Substitutions in a minibinder against Thermoanaerobacter ribonuclease H

The starting design was a helical minibinder of 67 residues that sat with its first helix, third helix and C-terminal tail against strands and loops of ribonuclease H from Thermoanaerobacter sp. Every structure and every effect on binding described here came from computational prediction, and none was measured.

Target sequence: MSNNIDVVEIYTDGACSGNPGPGGWAAVLLYKGTKKEISGFEENTTNNRMELKAVIEGLKALKRPCKVNLYSDSSYVINAFKEGWLEKWQKNNWLKSDKTPVENQDLWKELLEISKNHQVNWIKVKGHADNEYNNLCDRLATEQIKRNTRQNPKE

Starting design: MTEYERLKMALEQILREAAMFMGQDREAIRRFRRLVRELNRAKTIRELRIVQRPIQKHAFSLVIDQN

Structure prediction before any mutation:
Amino acid sequence: MSNNIDVVEIYTDGACSGNPGPGGWAAVLLYKGTKKEISGFEENTTNNRMELKAVIEGLKALKRPCKVNLYSDSSYVINAFKEGWLEKWQKNNWLKSDKTPVENQDLWKELLEISKNHQVNWIKVKGHADNEYNNLCDRLATEQIKRNTRQNPKE
Amino acid sequence: MTEYERLKMALEQILREAAMFMGQDREAIRRFRRLVRELNRAKTIRELRIVQRPIQKHAFSLVIDQN
């Protein structure tokens, strides 16, 4: 498939050292031949929360309604949209089938709100080395963890 | 069409599409006008490629938050 030059490409990844533990997130945005990298750190989080955070922050970087190809290797994020989990959760007042609350509702609700502004195509990426931008996101997220835990342990 | 004409038309299209997002942003409008002048002065493919990156970054800045 050729990429449409009028579409924003957003690659995302999250990482966490422990569960819970220090985590990092990253997104790489591509539009009309230009790239921007964004990333961040959270001290006490989970891998799934960092995967969600990467997607949220990637979309928040858009200044206007866009057509977006959004890439993630997270089945947790991608299946929620493609397998109808979010539709079920919304219908069932954010309860799982076993009647327990859906995890990470704060981030899911934020993601739904921001994604309404855009036309998002959700694309699953296999987590391996043949995708340059997904690999870049992994490095950026991991570096956030390294920088912020390296600077803190001796204090 | 020549390679030069194809590339120039592509760059003109990027600027035209970006103009739709400038609104009343005076800095973006000044930058647009400068880039149009620079594009019109470019007479070779090499010169077009020099102006290509600023044009692409201009369009990017109107859609994606730089800061």

From the binder's first helix, I14 and E17 met target K32, and F21 lay against target R64. On the third helix, Q56 touched target K32, F60 covered the adjoining strands, and residues 61 to 63 made backbone hydrogen bonds with target K63 and R64. In the tail, I64 rested on target L29, and D65 reached target K36 and A61.

The first candidate changed S to N at position 61, where the serine made a backbone hydrogen bond to target K63. With this substitution applied, binding was predicted to persist about unchanged. Asparagine made the same bond, which probably depended little on the side chain. The serine was retained.

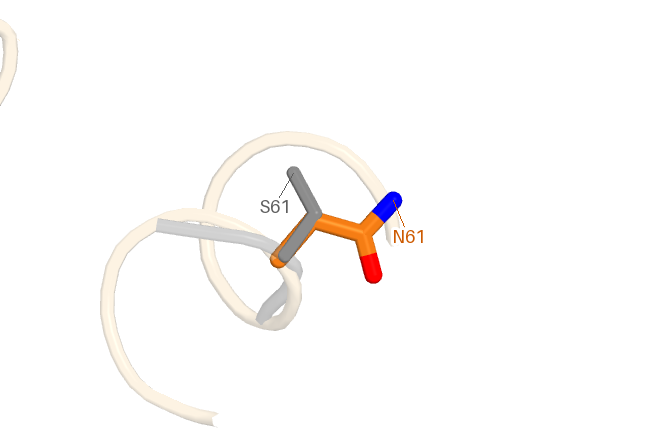
S to N at position 61, with no target residue near enough to draw; close-ups show old side chains in gray, new ones in orange and target residues in blue. Only one of the repeated predictions is pictured each time, with dashes for its possible hydrogen bonds; the text counts only contacts that most of the models share.

The next candidate combined F to H at position 60 with I to Y at position 64. The phenylalanine had touched target Y31, T34, K35 and K36, and the isoleucine target L29. In the model, the pair rendered the binder far less sticky toward the target. No reliable placement emerged, and the loss could not be assigned to either substitution.

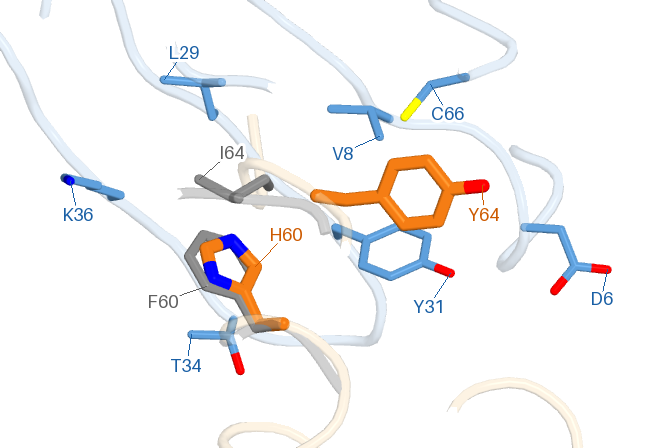
F to H at position 60 and I to Y at position 64, laid onto the earlier pose near target L29, Y31, T34 and K36.

V to D at position 63 replaced a valine that leaned on target Y31 and paired its backbone with that of target K63. Introduced into the best design so far, still the starting one, it produced a large loss in predicted binding. The binder's position became uncertain, plausibly because a carboxylate is costly to shield from water against an aromatic ring.

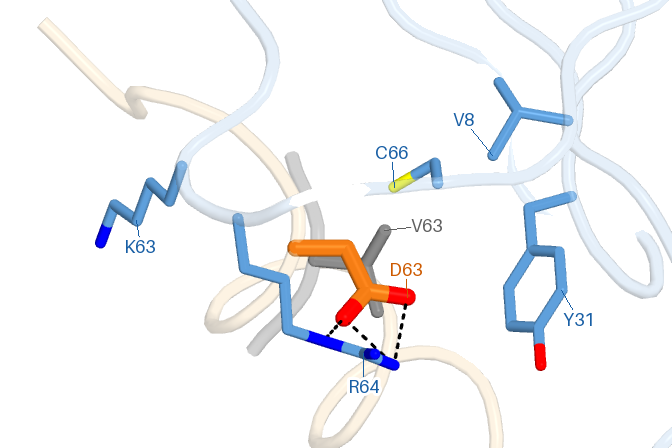
V to D at position 63, with target V8, Y31, K63, R64 and C66.

F to Y at position 60 added a hydroxyl to the ring lying across target Y31 and T34 to K36. The computed binding call was a loss. Without a dependable pose, the contacts offered no explanation, though the longer aromatic side chain may have fitted poorly against the strands.

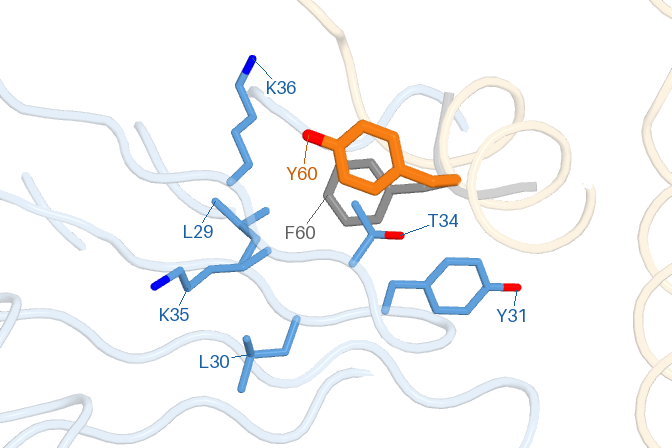
F to Y at position 60, with target Y31, T34, K35 and K36.

Another candidate paired F to R at position 21 with I to T at position 64. The old side chains had rested on target R64 and L29, respectively. Taken together, the substitutions appeared to disfavor binding in the model, which could not place the binder with confidence. Repulsion between arginines and reduced hydrophobic contact in the tail were both possible causes.

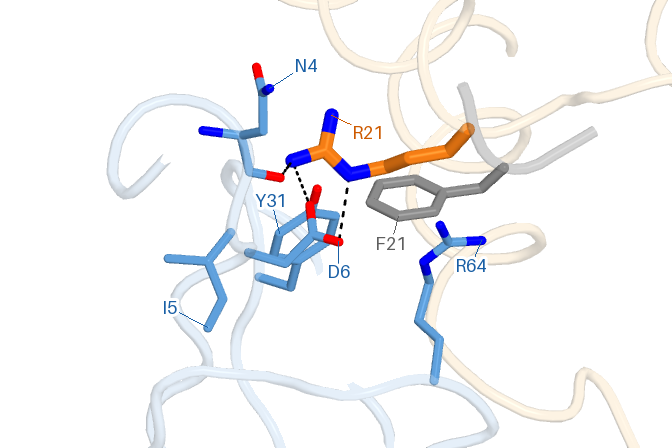
F to R at position 21, with target D6, Y31 and R64.

F to Q at position 60 put a flexible amide in place of the ring that spanned target Y31, T34, K35 and K36. Predicted binding went up, and this candidate became the best design so far. The glutamine lay against target T34 and hydrogen-bonded to it. Binder A59 gained contact with target K32 and binder I64 with target K36, while binder D65 lost its backbone bond to that lysine. This fairly polar patch seemed to suit a slim hydrogen-bonding group better than a broad ring.

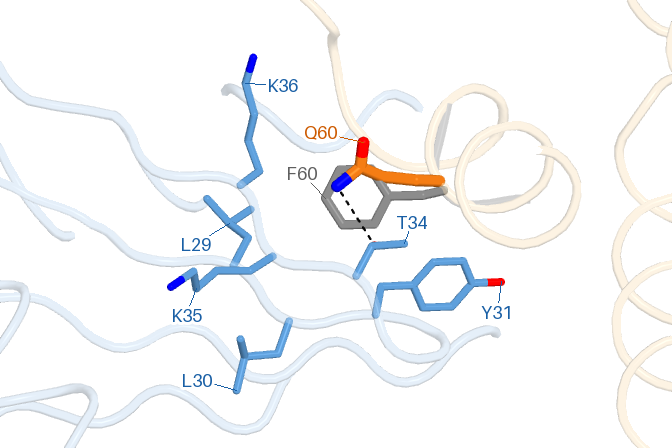
F to Q at position 60, with target Y31, T34, K35 and K36.

E to D at position 17 shortened the acid that formed a salt bridge with target K32. Once it was applied, the hold on the target was expected to stay about the same. Aspartate kept the bridge, close to the like charge of target D6, and binder Q56 gained a hydrogen bond to the backbone of target K32. Either acid apparently served, and the glutamate stayed.

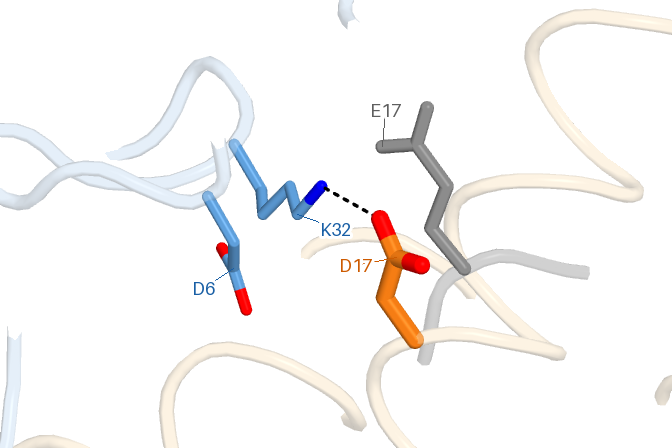
E to D at position 17, with target D6 and K32.

I to Q at position 64 altered the tail residue that now touched both target L29 and K36. This left the modelled binder much less sticky, with no trustworthy pose. A polar amide was probably a poor replacement for a branched hydrocarbon lying against leucine and the nonpolar stem of lysine.

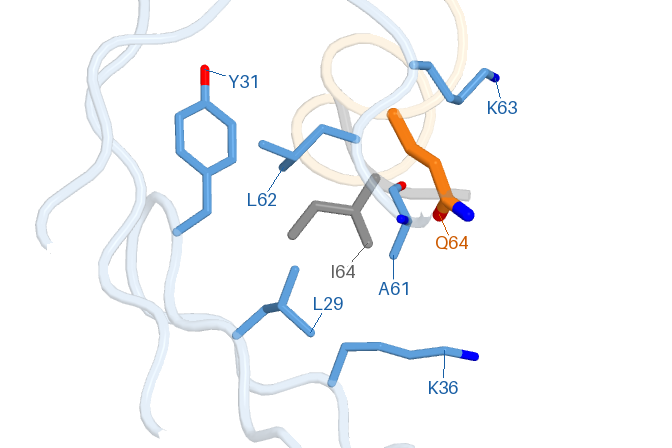
I to Q at position 64, laid onto the earlier pose near target L29, Y31 and K36.

M to K at position 20 changed a first-helix residue that had no consistent contact with the target. Introduced into the best design so far, it produced essentially no net change in predicted binding and was not kept. The lysine only grazed target N4, suggesting a position at the margin of the interface.

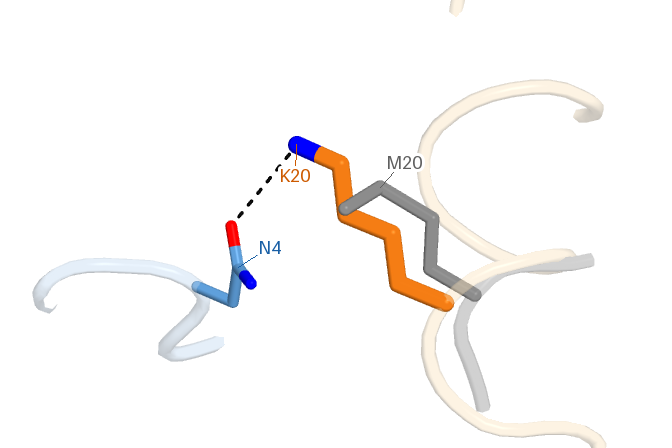
M to K at position 20, with target N4.

K to F at position 57 came together with Q to T at position 66. The lysine had just brushed target T34, and the glutamine had made a backbone hydrogen bond to target K36. The computed call was a gain, and both substitutions were carried forward. F57 settled against target T34, T66 kept the backbone bond, and binder Q56 gained a hydrogen bond to the backbone of target K32. Packing between the ring and the target threonine may have helped, but neither substitution was tried alone.

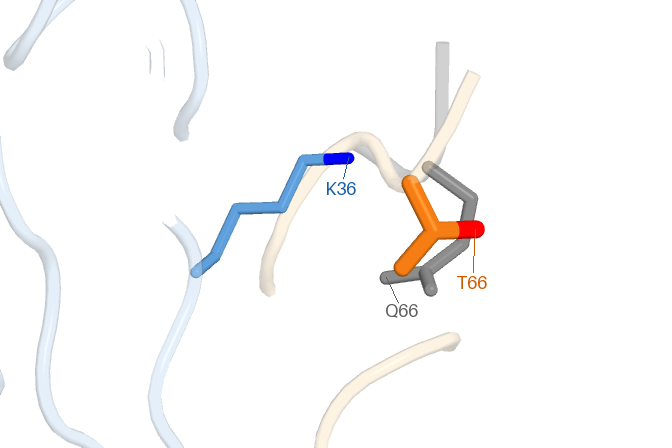
Q to T at position 66, with target K36.

R to Y at position 53 replaced a third-helix arginine that hydrogen-bonded to the backbone of target G33. Taken on its own, it appeared to disfavor modelled binding. The tyrosine found no lasting contact, probably because its rigid ring could not reach the target loop as the long, flexible arginine had.

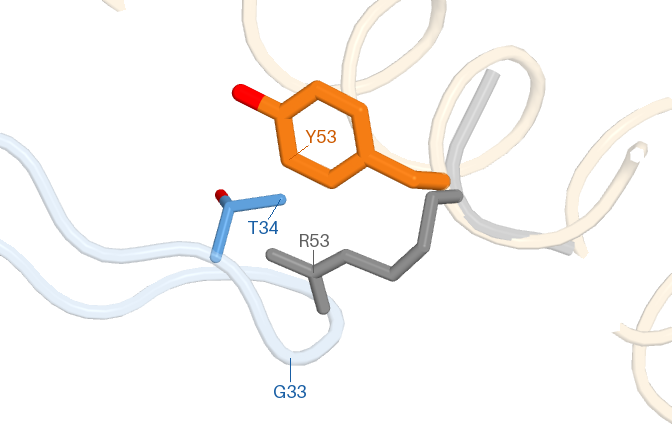
R to Y at position 53, with target G33 and T34.

The next candidate joined E to Q at position 17 with F to G at position 21. The glutamate had bridged to target K32, and the phenylalanine had met target R64 through packing and a backbone hydrogen bond. Predicted binding went down sharply, and no convincing complex emerged. Losing the charge, losing the packing and putting glycine in a helix could each have contributed.

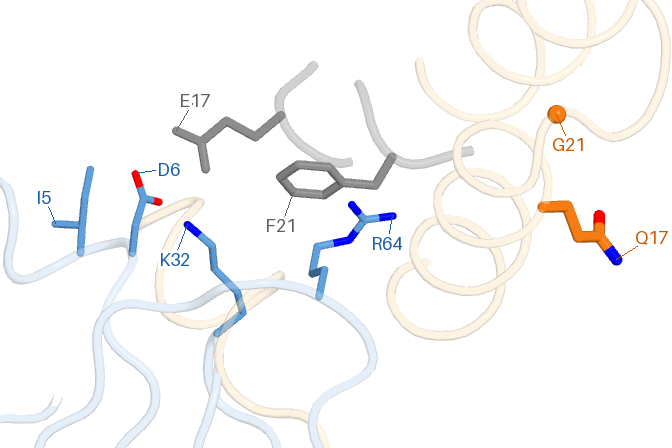
E to Q at position 17 and F to G at position 21, laid onto the earlier pose near target D6, K32 and R64.

V to I at position 63 added one carbon to the residue that touched target Y31 and shared a backbone bond with target K63. With it applied, binding was predicted to remain much as before. Isoleucine preserved both contacts and also reached target R64, so the site seemed to accept either branched hydrophobic residue, unlike aspartate. The valine was kept.

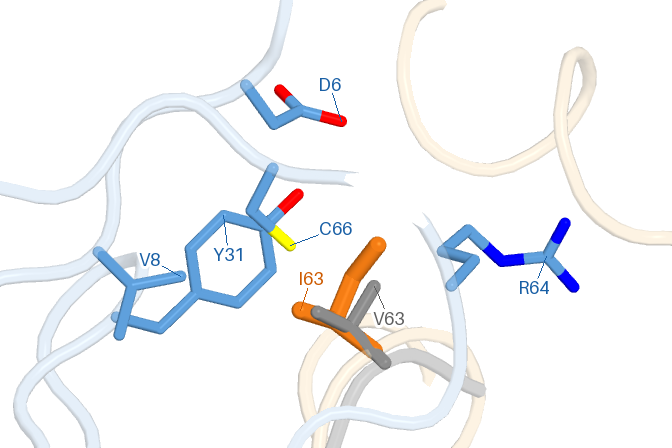
V to I at position 63, with target V8, Y31 and R64.

E to Y at position 17 was combined with D to Y at position 65. The glutamate had paired with target K32, while the aspartate had rested on target A61, backbone bonded to backbone. The two tyrosines rendered the binder far less sticky in the prediction, and its placement was unresolved. A missing salt bridge or a crowded tail might have been responsible, but the effects could not be separated.

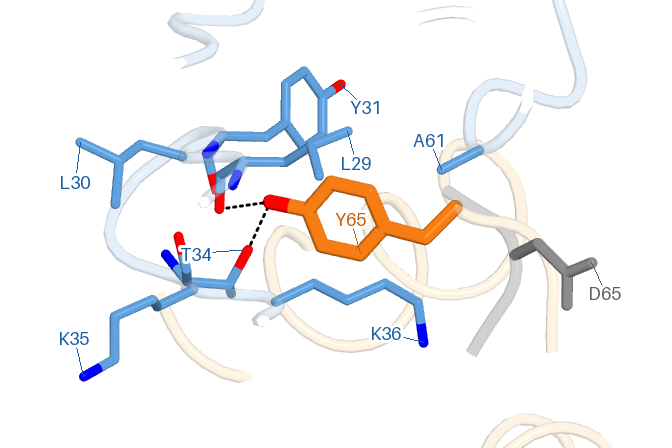
D to Y at position 65, with target L29, K36 and A61.

Q to Y at position 60 exchanged the glutamine that touched and hydrogen-bonded to target T34. Placed in the best design so far, it produced a large loss in computed binding. The tyrosine lay against target T34 and K36 without that hydrogen bond. Binder Q56 lost its bond to target K32, and backbone bonding to target K36 shifted from binder T66 to D65 and N67. As the earlier results here suggested, a ring seemed to fit less well than the amide, perhaps by displacing its neighbors.

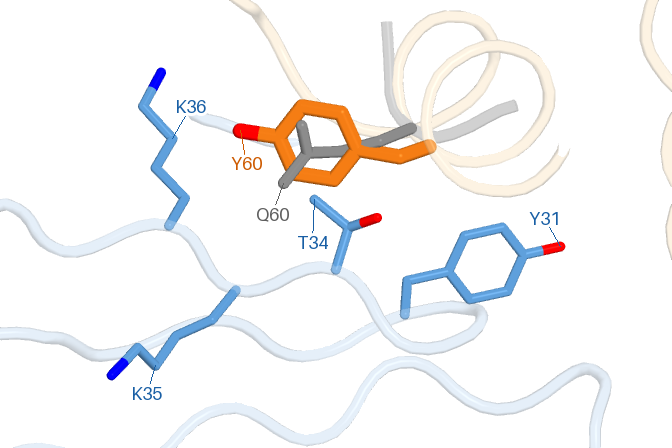
Q to Y at position 60, with target Y31, T34, K35 and K36.

F to I at position 21 changed the residue that lay against target R64 and made a backbone hydrogen bond to it. Predicted binding rose, and the substitution was kept. Isoleucine made the same contacts, so these did not explain the gain, although a more compact hydrophobic side chain may have fitted better along the arginine.

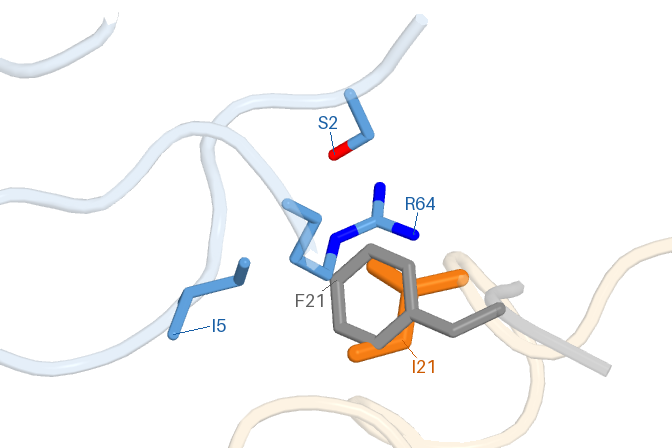
F to I at position 21, with target S2, I5 and R64.

This candidate was the best overall, with predicted binding far better than that of the starting design and a confidently modelled interface. It carried F to I at position 21, K to F at position 57, F to Q at position 60 and Q to T at position 66.

Final design: MTEYERLKMALEQILREAAMIMGQDREAIRRFRRLVRELNRAKTIRELRIVQRPIQFHAQSLVIDTN

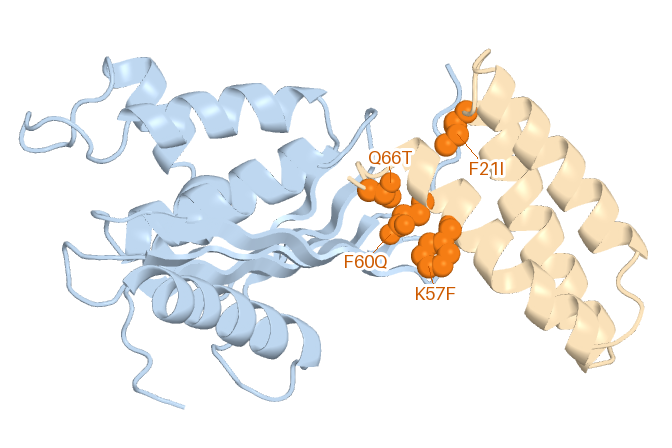
The whole final complex, with the target in pale blue, the binder in pale orange and side chains that differ from the start as orange spheres.

The predictions favored a binder with branched hydrophobic side chains at three places: isoleucine at position 21 against target R64, valine or isoleucine at 63 against target Y31, and isoleucine at 64 against target L29 and K36. Around the target's turn from K32 to T34 they favored polar partners, namely glutamine at 60, arginine at 53 and probably an acid at 17, though that charge was only ever removed alongside another substitution. Phenylalanine at 57 and threonine at 66 were favored as a pair. Backbone hydrogen bonds tied binder positions 61 and 63 to target K63 and position 65 to target A61, while the side chains tried at 20 and 61 made little difference.

The predictions argued against tyrosine at binder position 53, aromatic rings at 60, an acid at 63 and a polar side chain at 64. Arginine or glycine at 21 and tyrosine at 17, 64 or 65 also looked worth avoiding, with less certainty because each appeared only in a double substitution.